# Reshaping a nanobody against an AlpA family regulator

The target was an AlpA family transcriptional regulator from Oxalobacteraceae: MKEHVMTTTRKFLRLPAVIEATGWSRATVWRKVKAGILPAPIPIGPKSVAWDAAEIAQWQQRCIDASRSIT

The starting binder was a 125-residue nanobody: EVQLVESGGGLVQPGGSLRLSCAASGVTSSINAMGWFRQAPGKGREFVATHSGILIDGRTNYADSVKGRFTISRDNAGNSVYLQMNSLRAEDTAVYYCLFSELLPGGPFDFADYWGQGTQVTVSS

Backbone model:
């Protein structure tokens, strides 16, 4: 029996979704991007950026793991 | 609370070198990042370099304008960060600020940011 291979469309997150995912203000999101703590967004238009959702998810997991190591 | 002491700024000729230092005290978390930003007269504060703590492997990032000329490093204890600045140009003239960002016990995104008072770097003949 042949395995069914699924493909998925690459998902992007806009700034409001990143704010919600982190609990950070807009200003904090940008400060953390500049500091290299939050992954940088990808330009998707002339005045428009978005984050790769998979990259954000992996970053969130690293933060969760790090947070657990502090306790 | 974290306190930052910056040093190493000064006056240097174009093509010269300086090494900035920033020492952190009161650090409560091994999960942190340190870096450097700068502000030239009449301009906003801009990113220079960071030694990212959340990547655990100590990865570094640089602004395009300083790549190949500046090197960021940390000591073995991770409480001090250094910026080796080579091949300095007049455009590098600015107040350089140390950033320390540490993860607090309040959750996976509870980072506290601390800034140094700044150290002046002047590149002039």
């Amino acid at each position: 029996m042949k395995e069914h291979v699924m493909t998925t469309t690459r998902k992007f997150l806009r700034l409001p979704a990143v704010i919600e995912a982190t609990g950070w203000s807009r200003a904090t999101v940008w400060r953390k991007v500049k500091a290299g703590i939050l992954p940088a967004p990808i330009p998707i238009g002339p005045k428009s950026v978005a984050w790769d959702a998979a990259e954000i998810a992996q970053w969130q997991q690293r933060c969760i793991d790090a947070s657990r190591s502090i306790t | 609370e974290v306190q930052l002491v910056e040093s190493g700024g000064g006056l240097v000729q174009p093509g010269g070198s300086l090494r900035l230092s920033c020492a952190a005290s009161g650090v409560t978390s091994s999960i942190n990042a340190m870096g450097w930003f700068r502000q030239a007269p009449g301009k906003g504060r801009e990113f220079v370099a960071t030694h990212s703590g959340i990547l655990i492997d100590g990865r570094t990032n640089y602004a395009d304008s300083v790549k190949g000329r500046f090197t960021i490093s940390r000591d073995n204890a991770g409480n001090s960060v250094y910026l080796q600045m080579n091949s300095l140009r007049a455009e590098d003239t600015a107040v350089y600020y140390c950033l320390f960002s540490e993860l607090l016990p309040g959750g996976p995104f509870d980072f506290a940011d601390y800034w140094g008072q700044g150290t002046q770097v002047t590149v002039s003949s």

The site combined target helix residues, including K32 to A35 and much of W59 to S67, with loop residues such as W24, G36, I37 and I70. The nanobody met it with all three CDR loops and two framework phenylalanines. Numbering runs sequentially along each chain, with no antibody scheme.

Every structure and outcome here was computed, and none was measured. Each mutant was built on the baseline, the best design up to that point, and compared with it. Substitutions always refer to the nanobody.

## L104->Y + F111->Y

This mutant came out far behind in the prediction. In CDR3, L104 had only grazed target I70, while F111 rested against target W24 and I37. The mutant could not be placed reliably on the target. A hydroxyl may have been unwelcome beside those nonpolar side chains, though either tyrosine could have been responsible.

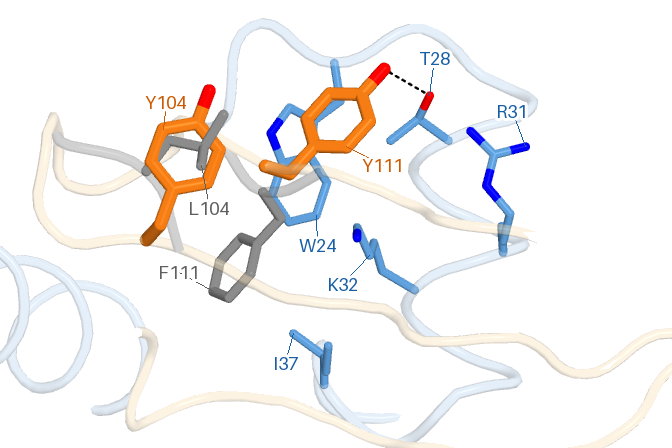
F111->Y and L104->Y are shown with target W24, K32 and I37, with old side chains in gray, new ones in orange and target residues in blue. Here and below, any dashes link polar atoms that lie close in one sampled model; the description keeps to bonds found in a majority of the models.

## L103->G + F111->I

The pair made a much poorer predicted binder, with no dependable pose. Glycine removed the CDR3 side chain that had covered target A66, S67 and I70. Isoleucine kept position 111 hydrophobic but gave up the flat ring that had met target W24 and I37.

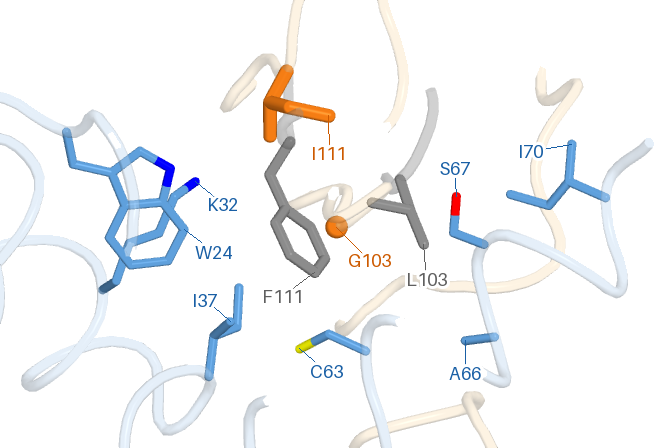
F111->I and L103->G are overlaid on the earlier pose, near target W24, I37, A66, S67 and I70.

## L55->Y + P108->T

The prediction put this mutant far behind and left its placement uncertain. L55 in CDR2 had leaned on target R62, and P108 in CDR3 had fitted against target C63, I64 and S67. Proline restricts the backbone, so threonine may have loosened the loop while adding a polar group to a largely nonpolar patch.

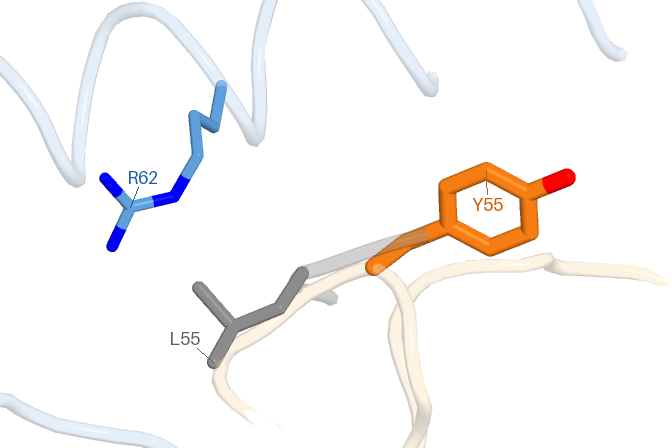
L55->Y is shown beside target R62.

## S29->D + F109->I

Predicted binding was much poorer, and no convincing pose emerged. S29 in CDR1 had hardly reached target I70. F109 in CDR3 had nestled among target T22, W24, W59, Q60 and C63, with a backbone hydrogen bond to W24. Isoleucine probably could not fill that space, although the new aspartate may also have mattered.

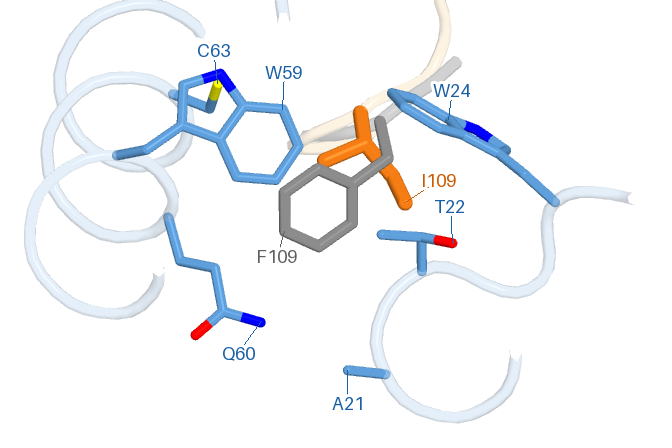
F109->I is shown among target T22, W24, W59, Q60 and C63.

## L103->V + P108->T

These substitutions fell far behind in the prediction, without a settled pose. Valine shortened the side chain facing target A66, S67 and I70, and threonine again replaced the proline against target C63 and I64. Two large losses sharing P108->T cast suspicion on it without isolating it.

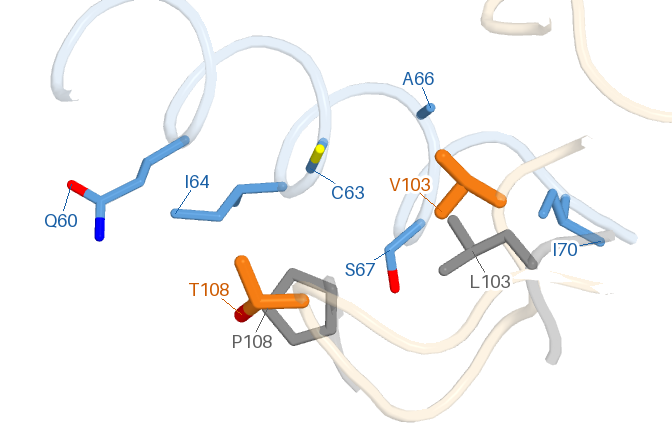
L103->V and P108->T are shown along target C63, I64, A66, S67 and I70.

## I54->E + L103->F

This was a poorer predicted binder, by a smaller margin than the earlier mutants. I54 in CDR2 had just brushed target R62, and L103 had lain over target A66, S67 and I70. Glutamate could in principle pair with the arginine, but with no trustworthy pose, neither it nor the bulkier phenylalanine could be assessed.

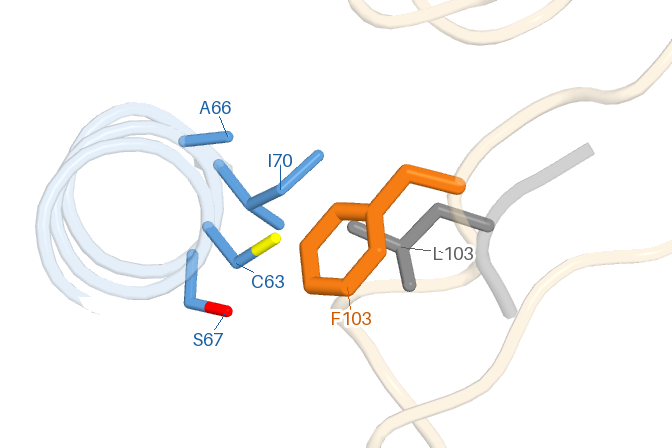
L103->F is shown with target A66, S67 and I70.

## I31->F + D110->S

The mutant came out ahead in the prediction and became the baseline. In CDR1, I31 had touched target A66, whereas F31 spread across target R62, C63 and A66. A broad ring is well suited to covering small helix residues and the aliphatic stem of an arginine. CDR3 position 110 made no lasting contact before or after. F31 therefore offered the likelier explanation, though removing the aspartate's charge could have contributed.

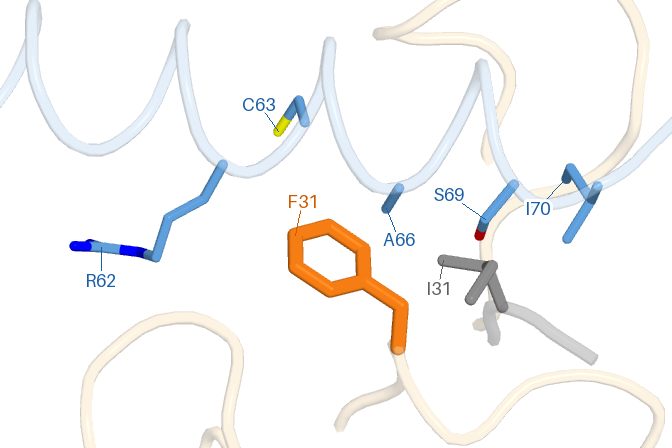
I31->F is shown against target R62, C63 and A66.

## P105->Y + D113->V

Predicted binding dropped far below the new baseline, and the pose became unreliable. In CDR3, P105 had sat against target I70 and D113 had formed a salt bridge with target K32. Valine could not replace that charge pairing, and tyrosine removed a backbone constraint. Either might explain the loss.

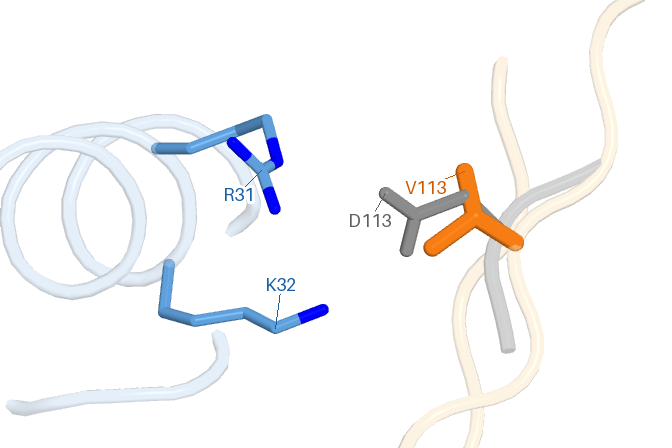
D113->V is overlaid on the earlier pose, beside target R31 and K32.

## L55->E + L103->H

Together these gave a better predicted binder, and both were carried forward. Nanobody E55 kept the leucine's backbone hydrogen bond to target R62 but lost its packing on target I37, which neighbouring nanobody I56 picked up. H103 still met target A66 and S67, though no longer I70.

Elsewhere, F109 lost its backbone hydrogen bond to target W24, and F111 lost a contact with target C63. The contacts did not readily explain the gain. An acid near target R62 might have been favorable, but no salt bridge between them appeared.

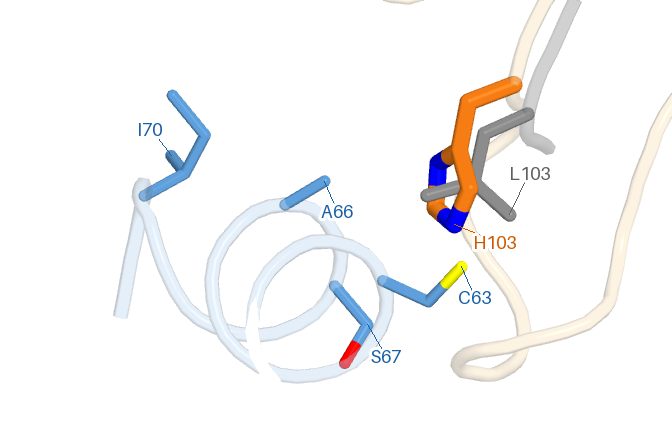
L103->H is shown with target A66, S67 and I70.

## N32->L + F109->I

This mutant finished far behind in the prediction, with no credible pose. Nanobody N32 in CDR1 had made no persistent contact, while F109 had still occupied the space around target W24 and W59. F109->I had now accompanied large losses with two different partners, which suggested that the ring mattered.

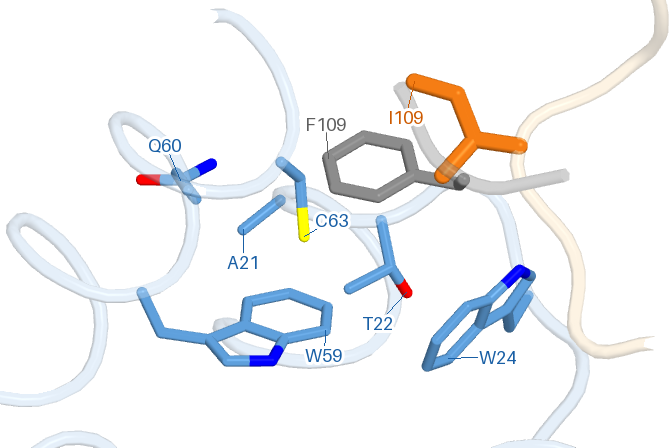
F109->I is overlaid on the earlier pose, among target T22, W24, W59, Q60 and C63.

## A33->F + P108->W

The result was a far poorer predicted binder that could not be docked with confidence. A33 in CDR1 had sat against target G36, and P108 against target C63 and I64. Both were compact residues close to the target, so the large rings may simply have lacked room.

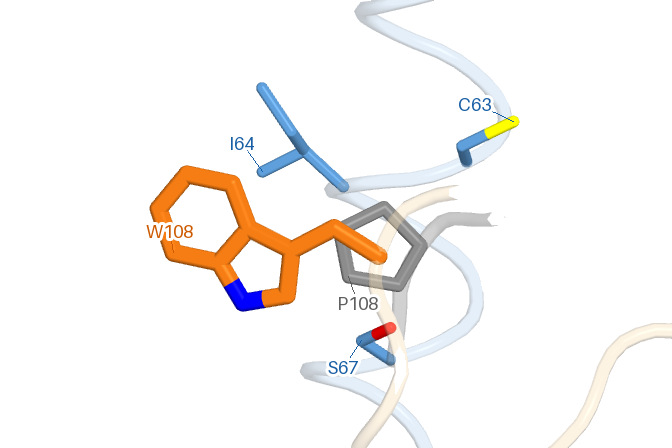
P108->W is shown with target C63, I64 and S67.

## H103->P + L104->I

The prediction placed this pair ahead, making it the next baseline. H103 had pressed on target A66 and S67, whereas P103 only skimmed target A66 and I70. I104 made slight contact with target I70, where the leucine had by then made no steady contact. Meanwhile, F109 regained its backbone hydrogen bond to target W24.

Since direct packing at 103 decreased, the benefit may have come from loop shape. Proline and a beta-branched isoleucine both restrict the backbone and could have helped position CDR3.

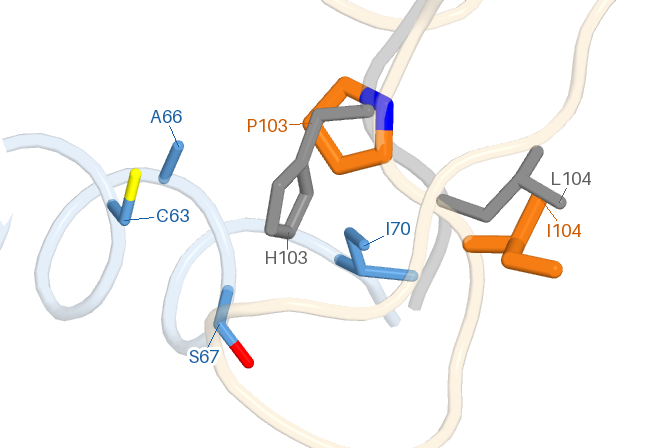
H103->P and L104->I are shown near target A66, S67 and I70.

## I56->L + G107->S

This mutant came out far behind in the prediction. It did retain a pose, in which L56 in CDR2 still packed on target I37 but lacked the isoleucine's backbone hydrogen bond to target R62. S107 in CDR3 grazed target S67, as the glycine had. P108 gained contact with target S67, and F109 lost contact with target T22. Small shifts in both loops may have been costly, though these changes seemed modest for so large a drop.

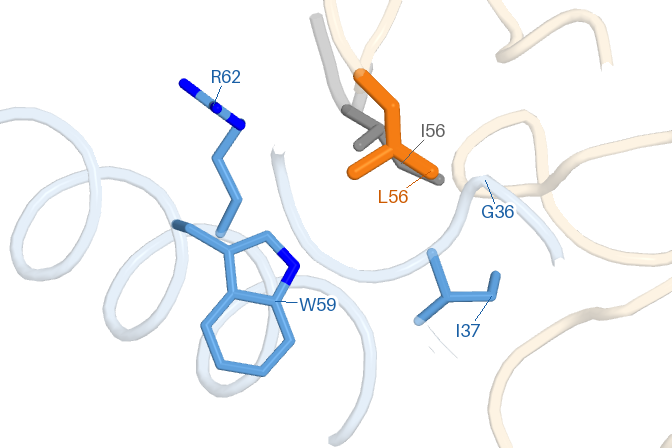
I56->L is shown with target G36, I37, W59 and R62.

## F31->N + P108->E

Predicted binding was much poorer, and the placement was doubtful. Asparagine removed the ring that had covered target R62, C63 and A66, while glutamate put a charge where proline had met target C63 and I64. Both exchanged nonpolar packing for polar groups that are costly to bury.

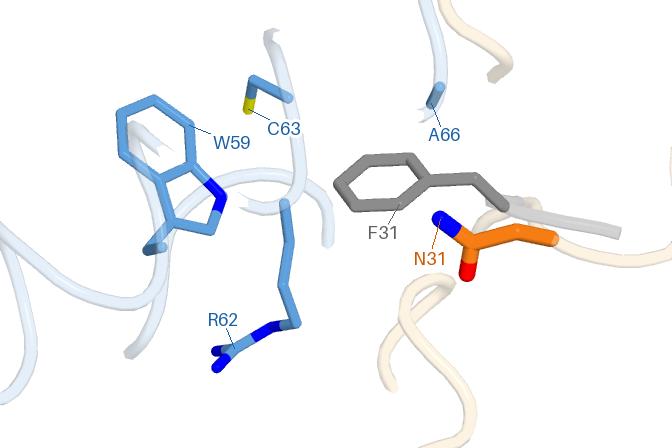
F31->N is overlaid on the earlier pose, near target R62, C63 and A66.

## S52->D + F111->L

The pair trailed far behind in the prediction and yielded no firm pose. S52 in CDR2 had hydrogen-bonded to the backbone of target G36, and aspartate would be a poor substitute if the serine acted as the donor. Leucine preserved hydrophobicity at 111 but lost the aromatic face against target W24 and I37.

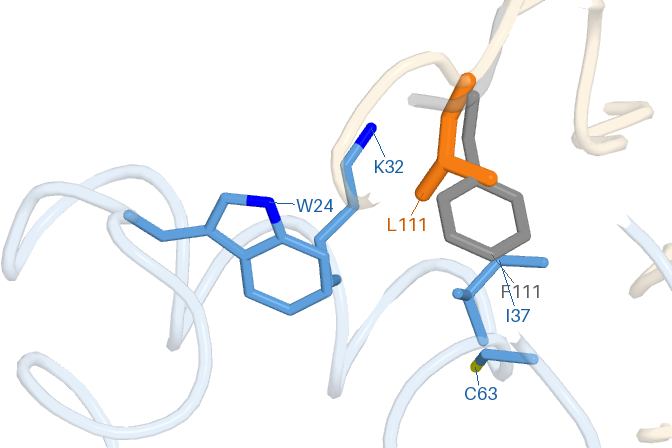
F111->L is overlaid on the earlier pose, beside target W24 and I37.

## S101->A + F111->E

This was a much poorer predicted binder, again without a reliable pose. S101 in CDR3 had touched target I37, and F111 had covered target W24 and I37. Alanine removed only a hydroxyl, so the charge introduced against that hydrophobic patch seemed the likelier cause.

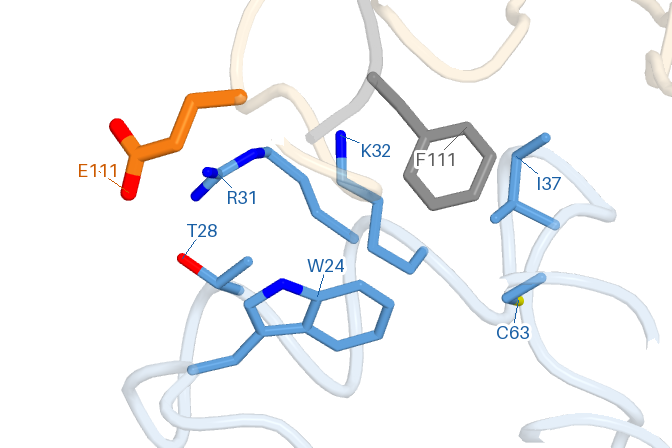
F111->E is overlaid on the earlier pose, near target W24, K32 and I37.

## The best design

The best design carried I31->F + L55->E + L103->P + L104->I + D110->S. It came out far ahead of the start in the prediction, with a confidently modelled interface.

Its sequence was: EVQLVESGGGLVQPGGSLRLSCAASGVTSSFNAMGWFRQAPGKGREFVATHSGIEIDGRTNYADSVKGRFTISRDNAGNSVYLQMNSLRAEDTAVYYCLFSEPIPGGPFSFADYWGQGTQVTVSS

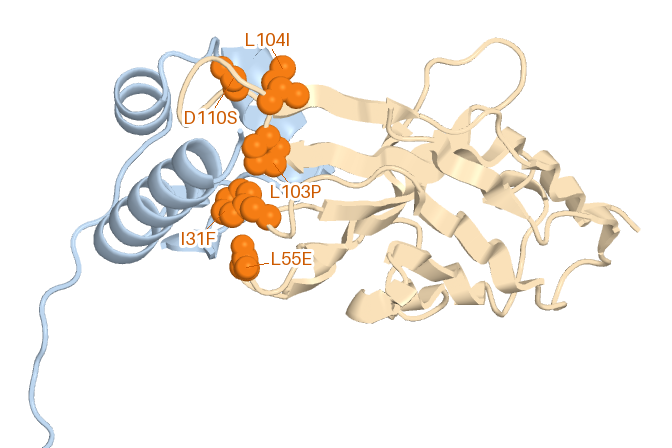
The final complex is shown with the target in pale blue, the nanobody in pale orange and the side chains that differ from the start as orange spheres.

## What this target wants from a binder

The predictions favor a hydrophobic core built from CDR3: F109 among target T22, W24, W59, Q60 and C63, F111 on target W24 and I37, and compact P108 on target C63 and I64. Every mutant that altered one of these fell far behind, although each also carried a second substitution. A further ring at CDR1 position 31 appears to suit target R62, C63 and A66.

Around that core, the favored design kept small hydroxyl residues, T50 and S52, bonded to the backbone of target A35 and G36. Nanobody I56 packed on target I37 and, like nanobody E55, made a backbone hydrogen bond to target R62. Salt bridges joined nanobody D113 to target K32 and nanobody R59 to the target's own E55. Framework F37 and F47 rested on target K34, L99 on target A35, and P105 on target I70.

There seems to be more freedom at nanobody positions 55, 103, 104 and 110, with loop shape perhaps counting for more than packing at 103. The predictions argue against replacing the phenylalanines at 109 and 111, even with other hydrophobic residues, against bulk or polarity at 108, and, more tentatively, against disturbing the polar contacts made by S52, I56 and D113.